# Designing a nanobody against acyl carrier protein

The target is a bacterial acyl carrier protein.

Target sequence: MSSKETIRSFFGPELENNRVENGDSLLMAGIIDSLKMMDLITFLEKEFDVSIGDDELMPENFDSIEAIDAFILEKKAA

Starting nanobody, numbered sequentially along the chain: QVQLQESGGGLVQAGGSLRLSCAASGSILSNSLVGWYRQAPGKQREFVAISFGDLAGLAGSVKGRFTISRDNAKNTVYLQMNSLEPEDTAVYYCNVFRKRRNYWGQGTQVTVSA

All structures here are computed, and every effect on binding is a prediction rather than a measurement.

## Trial 1

Q: Binder L33 touches target S34 and M37, G57 grazes target L27 and M28, and F97 rests on target S34, M37, M38 and I41. Are L33R, G57L and F97L together predicted to be favourable or unfavourable for binding?

A: Strongly unfavourable, and no reliable bound structure emerges. One possible cause is the long, charged arginine beside the target's greasy M37. The starting design stays.

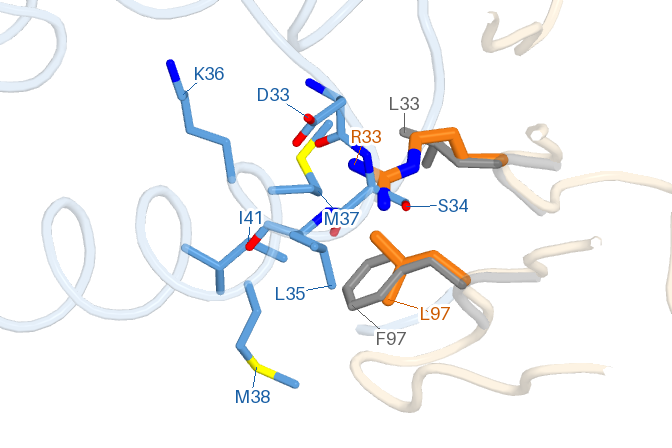
F97L and L33R overlaid on the earlier pose near target S34, M37, M38 and I41, with old side chains gray, new ones orange and target residues blue. Here and below, any dashes link polar atoms that lie close in one sampled model; the description keeps to bonds found in a majority of the models.

## Trial 2

Q: Binder L55 contacts target D63, and R101 brushes target M38. Binder R100 touches target M38, forms a salt bridge with E45 and hydrogen-bonds to the I52 backbone. Would L55M, R100G and R101H be expected to help or hurt the interaction?

A: Hurt, badly. The variant's placement is uncertain, but glycine cannot replace arginine's salt bridge, which makes R100G a plausible contributor.

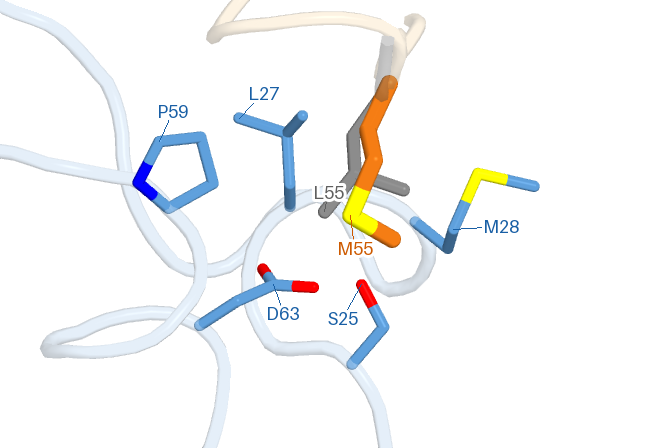
L55M near target L27, P59 and D63.

## Trial 3

Q: Binder G35 has no consistent target contact, and N102 only skims target S34 and L35. Do G35A and N102F hurt or help predicted binding?

A: They help, and this becomes the best design so far. Binder F102 lies against target S34, L35 and M38, A35 grazes target S34, and L55 gains contact with target P59. The phenyl ring probably covers the hydrophobic patch better than a small polar amide, though the alanine may also contribute.

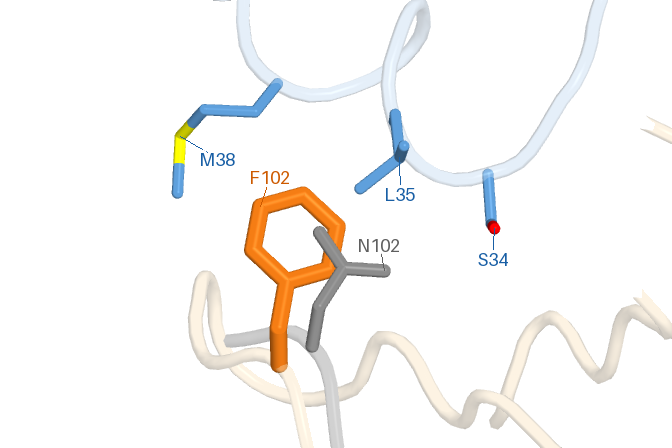
N102F beside target S34, L35 and M38.

## Trial 4

Q: Binder A35 grazes target S34, F52 nestles among target L27, M37, L57, M58 and P59, and R100 now pairs with both target E45 and D54. Does the A35Q, F52I and R100I variant enhance predicted binding?

A: No, it reduces it sharply, leaving no dependable pose. Giving up a broad aromatic contact and the salt bridges at once is a likely reason.

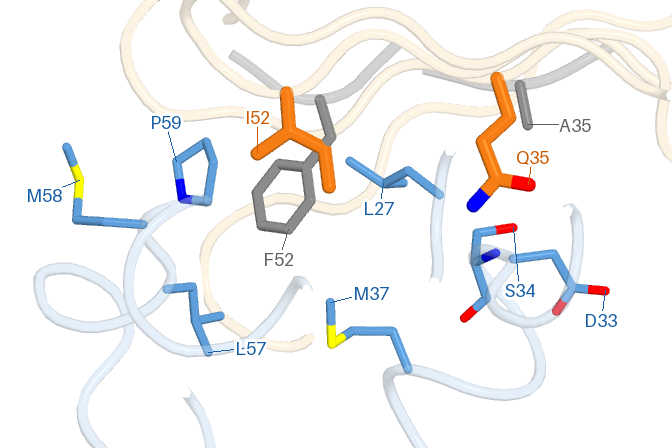
F52I and A35Q with target L27, S34, M37 and P59.

## Trial 5

Q: Binder F52 sits in the target's hydrophobic patch around M37, L58 lightly touches target L27 and G30, and K99 leans on target D54. Are F52I, L58T and K99G favourable or unfavourable for modelled binding?

A: Very unfavourable, with no clear placement on the target. Isoleucine may be too short to span the patch, and glycine removes a positive side chain beside an acidic target residue.

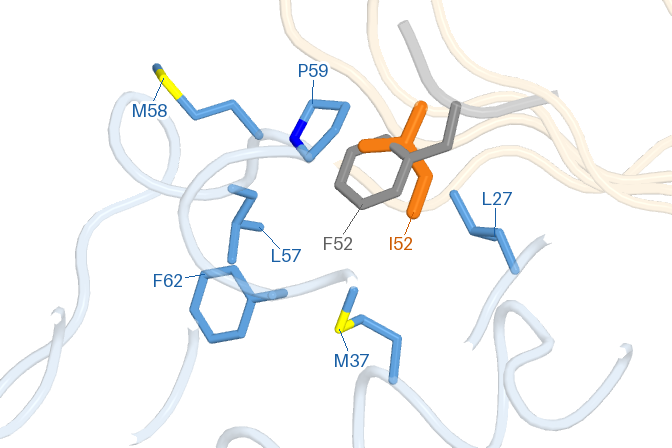
F52I among target L27, M37, L57, M58, P59 and F62.

## Trial 6

Q: Binder F97 covers target M37, M38 and I41, while R100 holds target E45, D54 and the I52 backbone. Would F97W and R100N help or hurt the predicted interaction?

A: Hurt, by a wide margin. The complex cannot be modelled with confidence. Tryptophan might crowd the target helix, and asparagine has neither the reach nor the charge of arginine.

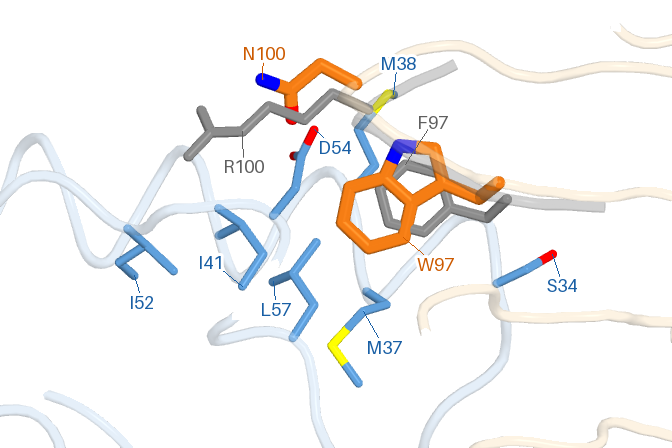
F97W and R100N near target M37, M38, I41, I52 and D54.

## Trial 7

Q: Binder I50 lies against target L27, D33 and S34, and F97 against target M37, M38 and I41. Do I50H and F97I hurt or help computed binding?

A: They hurt greatly, and the binding geometry is unresolved. A polar ring may fit poorly beside target L27, while isoleucine's branch near the backbone may be awkward at binder position 97.

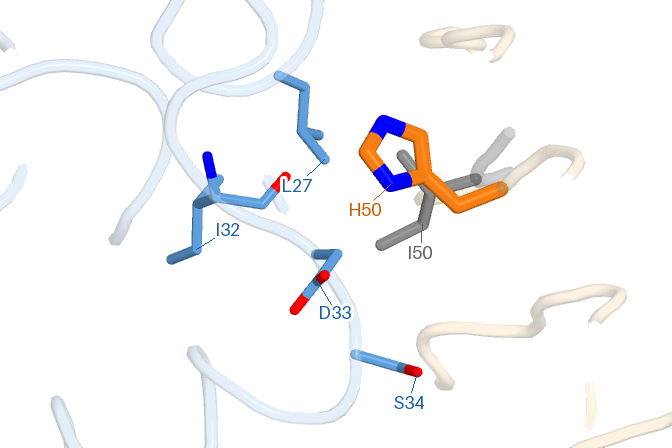
I50H beside target L27, I32, D33 and S34.

## Trial 8

Q: Binder F52 spans target L27, M37, L57, M58 and P59, G53 just reaches target P59, and L55 touches target P59 and D63. Does the F52I, G53F and L55V variant enhance predicted binding?

A: No, it reduces it substantially. Binder I52 keeps target L27 and P59 but loses M37, L57 and M58. Binder F53 meets target M58 and P59, and V55 meets target L27 and P59. A ring next door apparently cannot stand in for the one at position 52.

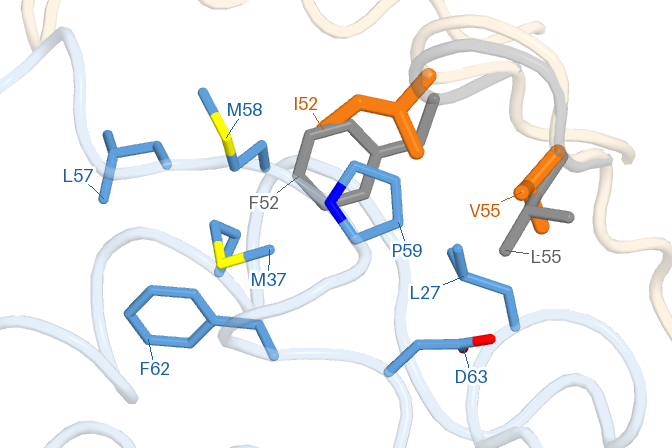
F52I and L55V with target L27, M37, P59 and D63.

## Trial 9

Q: Binder N95 hydrogen-bonds to target S34, K99 touches target D54, and F102 covers target S34, L35 and M38. Are N95Y, K99R and F102I predicted to be favourable or unfavourable for binding?

A: Markedly unfavourable, and no trustworthy pose results. Tyrosine may be too large to reproduce asparagine's hydrogen bond, although the three effects cannot be separated.

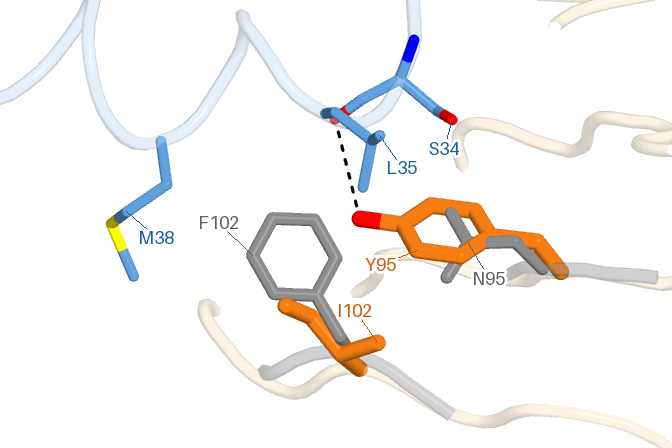
N95Y and F102I near target S34, L35 and M38.

## Trial 10

Q: Binder L33 contacts target S34 and M37, A56 skims target L27 and M28, and F97 rests on target M37, M38 and I41. Would L33V, A56G and F97L be expected to help or hurt the interaction?

A: Help, and all three are carried forward. Binder V33 touches target S34 and L57, L97 keeps target M37 and M38, and G56 remains peripheral. Several contacts disappear, including binder R100's salt bridge to target D54 and binder W104's contact with target L35. Smaller side chains may ease the fit, but the contacts do not explain the gain.

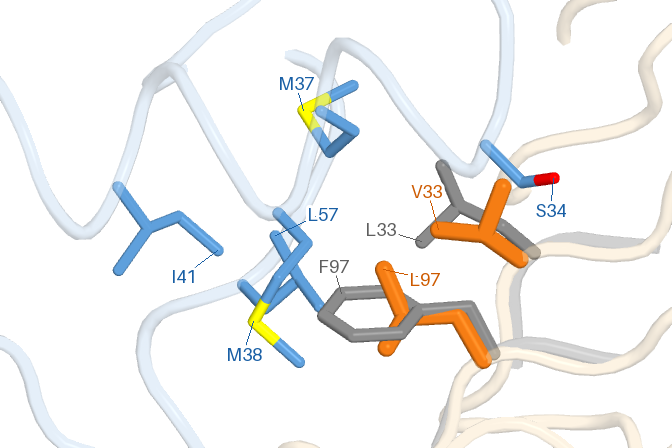
F97L and L33V with target S34, M37, M38, I41 and L57.

## Trial 11

Q: Binder I50 touches target L27 and D33, F52 occupies the hydrophobic patch, and L55 meets target P59 and D63. Do I50V, F52D and L55F hurt or help predicted binding?

A: They hurt severely, with no convincing bound arrangement. Aspartate is the natural suspect, since burying a charge among leucines and methionines is costly.

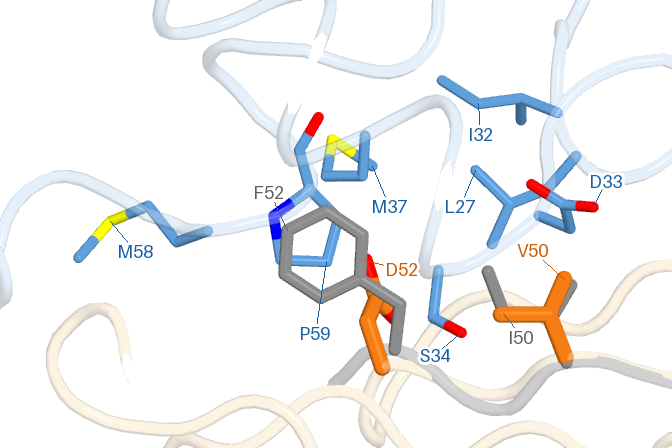
F52D and I50V overlaid on the earlier pose near target L27, D33, M37 and P59.

## Trial 12

Q: Binder I50 rests on target L27 and D33, while R100 engages target M38, E45 and the I52 backbone. Does the I50L and R100M variant enhance modelled binding?

A: No, it reduces it greatly. Binder L50 adds target I32 and S34, though Y37 no longer packs against target D33. Binder M100 touches target M38 and I41 but makes neither the salt bridge nor the backbone hydrogen bond. Extra packing seems a poor trade for those polar links.

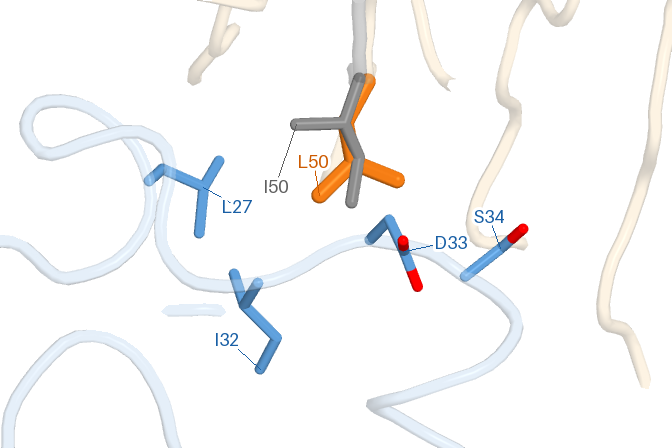
I50L beside target L27, I32, D33 and S34.

## Trial 13

Q: Binder L55 contacts target P59 and D63, L97 contacts target M37 and M38, and F102 covers target S34, L35 and M38. Are L55K, L97Y and F102M favourable or unfavourable for predicted binding?

A: Favourable, making this the best design so far. Binder Y97 extends to target L57, M102 preserves the phenylalanine's contacts, and K55 lies along target L27 and P59. Binder R100 leaves target M38, while binder N31 gains hydrogen bonds to the target backbone at D55 and L57. Those bonds and tyrosine's reach may together explain the gain.

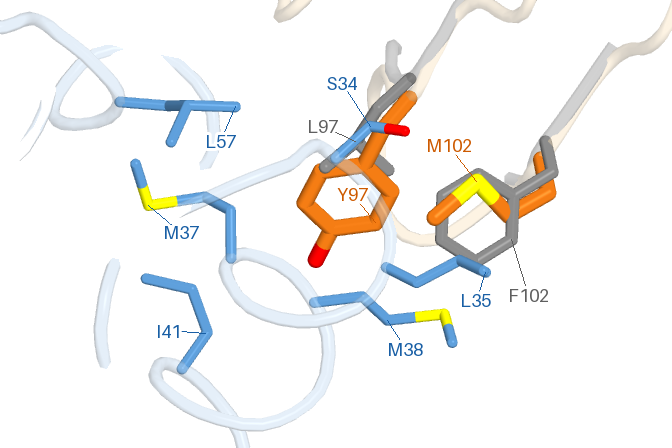
L97Y and F102M with target L35, M37, M38 and L57.

## Trial 14

Q: Binder S32 grazes target L57, I50 touches target L27 and D33, and L58 skims target L27 and G30. Would S32K, I50T and L58F help or hurt the computed interaction?

A: Hurt, considerably. Binder T50 adds a hydrogen bond to the target's I32 backbone, K32 finds no stable partner, and F58 stays marginal. Binder K99 and W104 gain contacts, but N31 loses both backbone bonds, perhaps because changing its neighbour disturbs the loop.

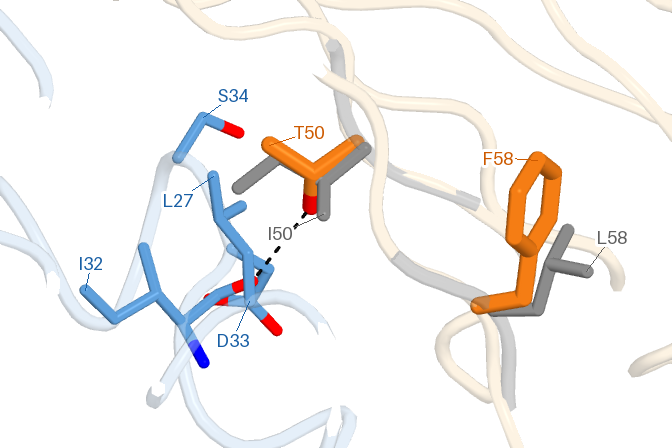
I50T and L58F near target L27, I32, D33 and S34.

## Trial 15

Q: Binder S32 brushes target L57, binder D54 brushes target P59, and binder K99 rests on the target's own D54. Do S32E, D54S and K99T hurt or help predicted binding?

A: They hurt a great deal. Binder T99 hydrogen-bonds to target D54, but E32 and S54 make no lasting contact, and N31 again loses its bonds. That loss, along with a less positive charge near the target's acidic stretch, may outweigh the new bonding.

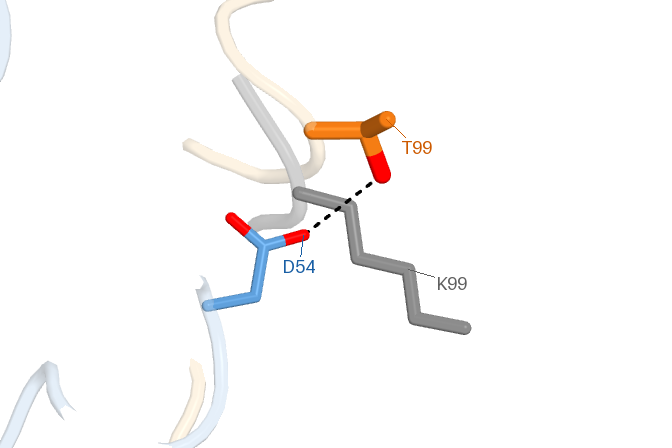
K99T beside target D54.

## Trial 16

Q: Binder F52 fills its patch, now including target F62, G56 skims target L27 and M28, and Y97 touches target M37, M38 and L57. Does the F52W, G56S and Y97L variant enhance predicted binding?

A: No, it reduces it. Binder W52 and S56 keep the same partners, and K55 even gains a salt bridge to target D63. However, binder L97 trades target L57 for S34, and N31's bonds vanish. Tyrosine may help hold that side of the interface together.

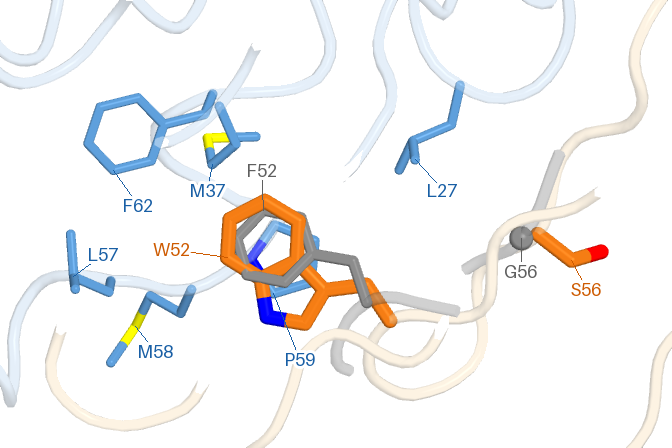
F52W and G56S with target L27, M37, P59 and F62.

## Trial 17

Q: Binder G53 grazes target P59, Y97 lies on target M37, M38 and L57, and K99 touches target D54. Are G53L, Y97K and K99N expected to be favourable or unfavourable for binding?

A: Highly unfavourable, and the bound position is unclear. Lysine at position 97 would put a charge against a hydrophobic surface, and leucine may strain the binder loop where glycine allows flexibility.

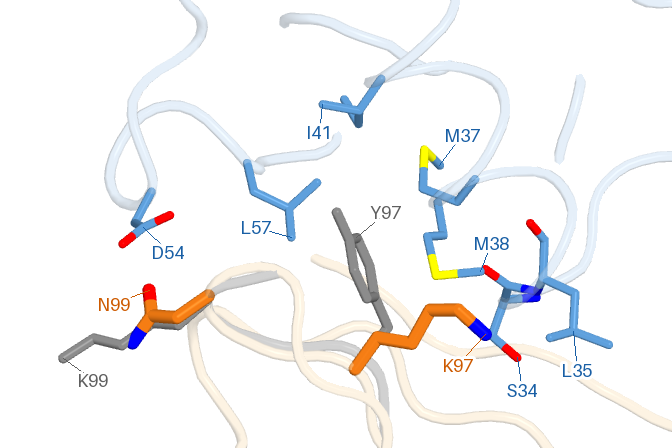
Y97K and K99N overlaid on the earlier pose near target M37, M38, D54 and L57.

## Trial 18

Q: Binder N31 bonds to the target backbone at D55 and L57, F52 fills the hydrophobic patch, and G53 brushes target P59. Would N31S, F52Y and G53F help or hurt the predicted interaction?

A: Hurt, heavily. Binder Y52 hydrogen-bonds to the target backbone at L57 and M58 but loses F62, and binder F53 covers target L57, M58 and P59. Meanwhile, binder S31 has no steady partner, and Y97 slips off target L57. Serine may be too short, or the added bulk may shift the fit.

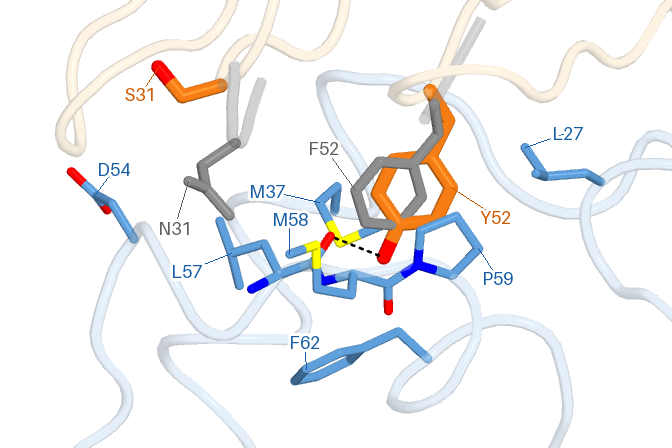
F52Y and N31S near target M37, L57, M58, P59 and F62.

## What this target wants from a binder

The best design overall comes from trial 13 and is predicted to bind far better than the start. It carries L33V, G35A, L55K, A56G, F97Y and N102M.

Final sequence: QVQLQESGGGLVQAGGSLRLSCAASGSILSNSVVAWYRQAPGKQREFVAISFGDKGGLAGSVKGRFTISRDNAKNTVYLQMNSLEPEDTAVYYCNVYRKRRMYWGQGTQVTVSA

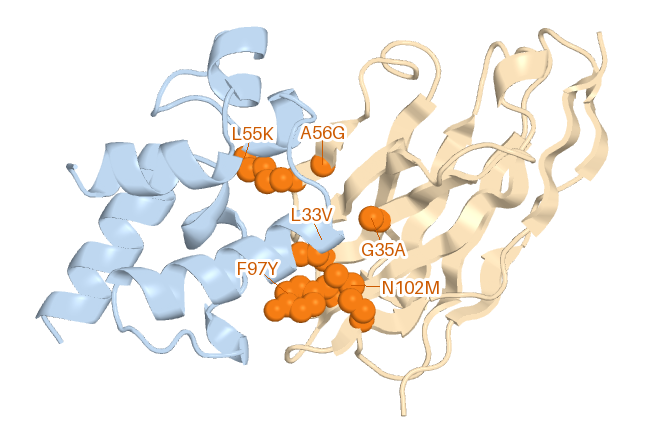
The final complex, with the target pale blue, the binder pale orange and side chains that differ from the start as orange spheres.

Because mutations come in groups, preferences at single positions are inferences. The predictions favour phenylalanine at binder position 52, spanning target L27, M37, L57, M58, P59 and F62, with binder I50 alongside. They favour an uncharged side chain at 97 over target M37 and M38, where tyrosine also reaches L57, and a hydrophobic methionine or phenylalanine at 102 over target L35 and M38.

Around this core, the predictions favour well-placed polar groups: binder R100 for target E45 and the I52 backbone, and binder N31 for the target backbone at D55 and L57. Binder N95 bonds to target S34. Binder Y37, F47 and K63 also contact the target, though no trial changes them.

The modelled results argue against charges at binder positions 33, 52 and 97, bulk in place of G53, and replacing I50, K99 or R100. Above all, they favour preserving the hydrophobic core and its polar anchors over collecting new contacts at their expense.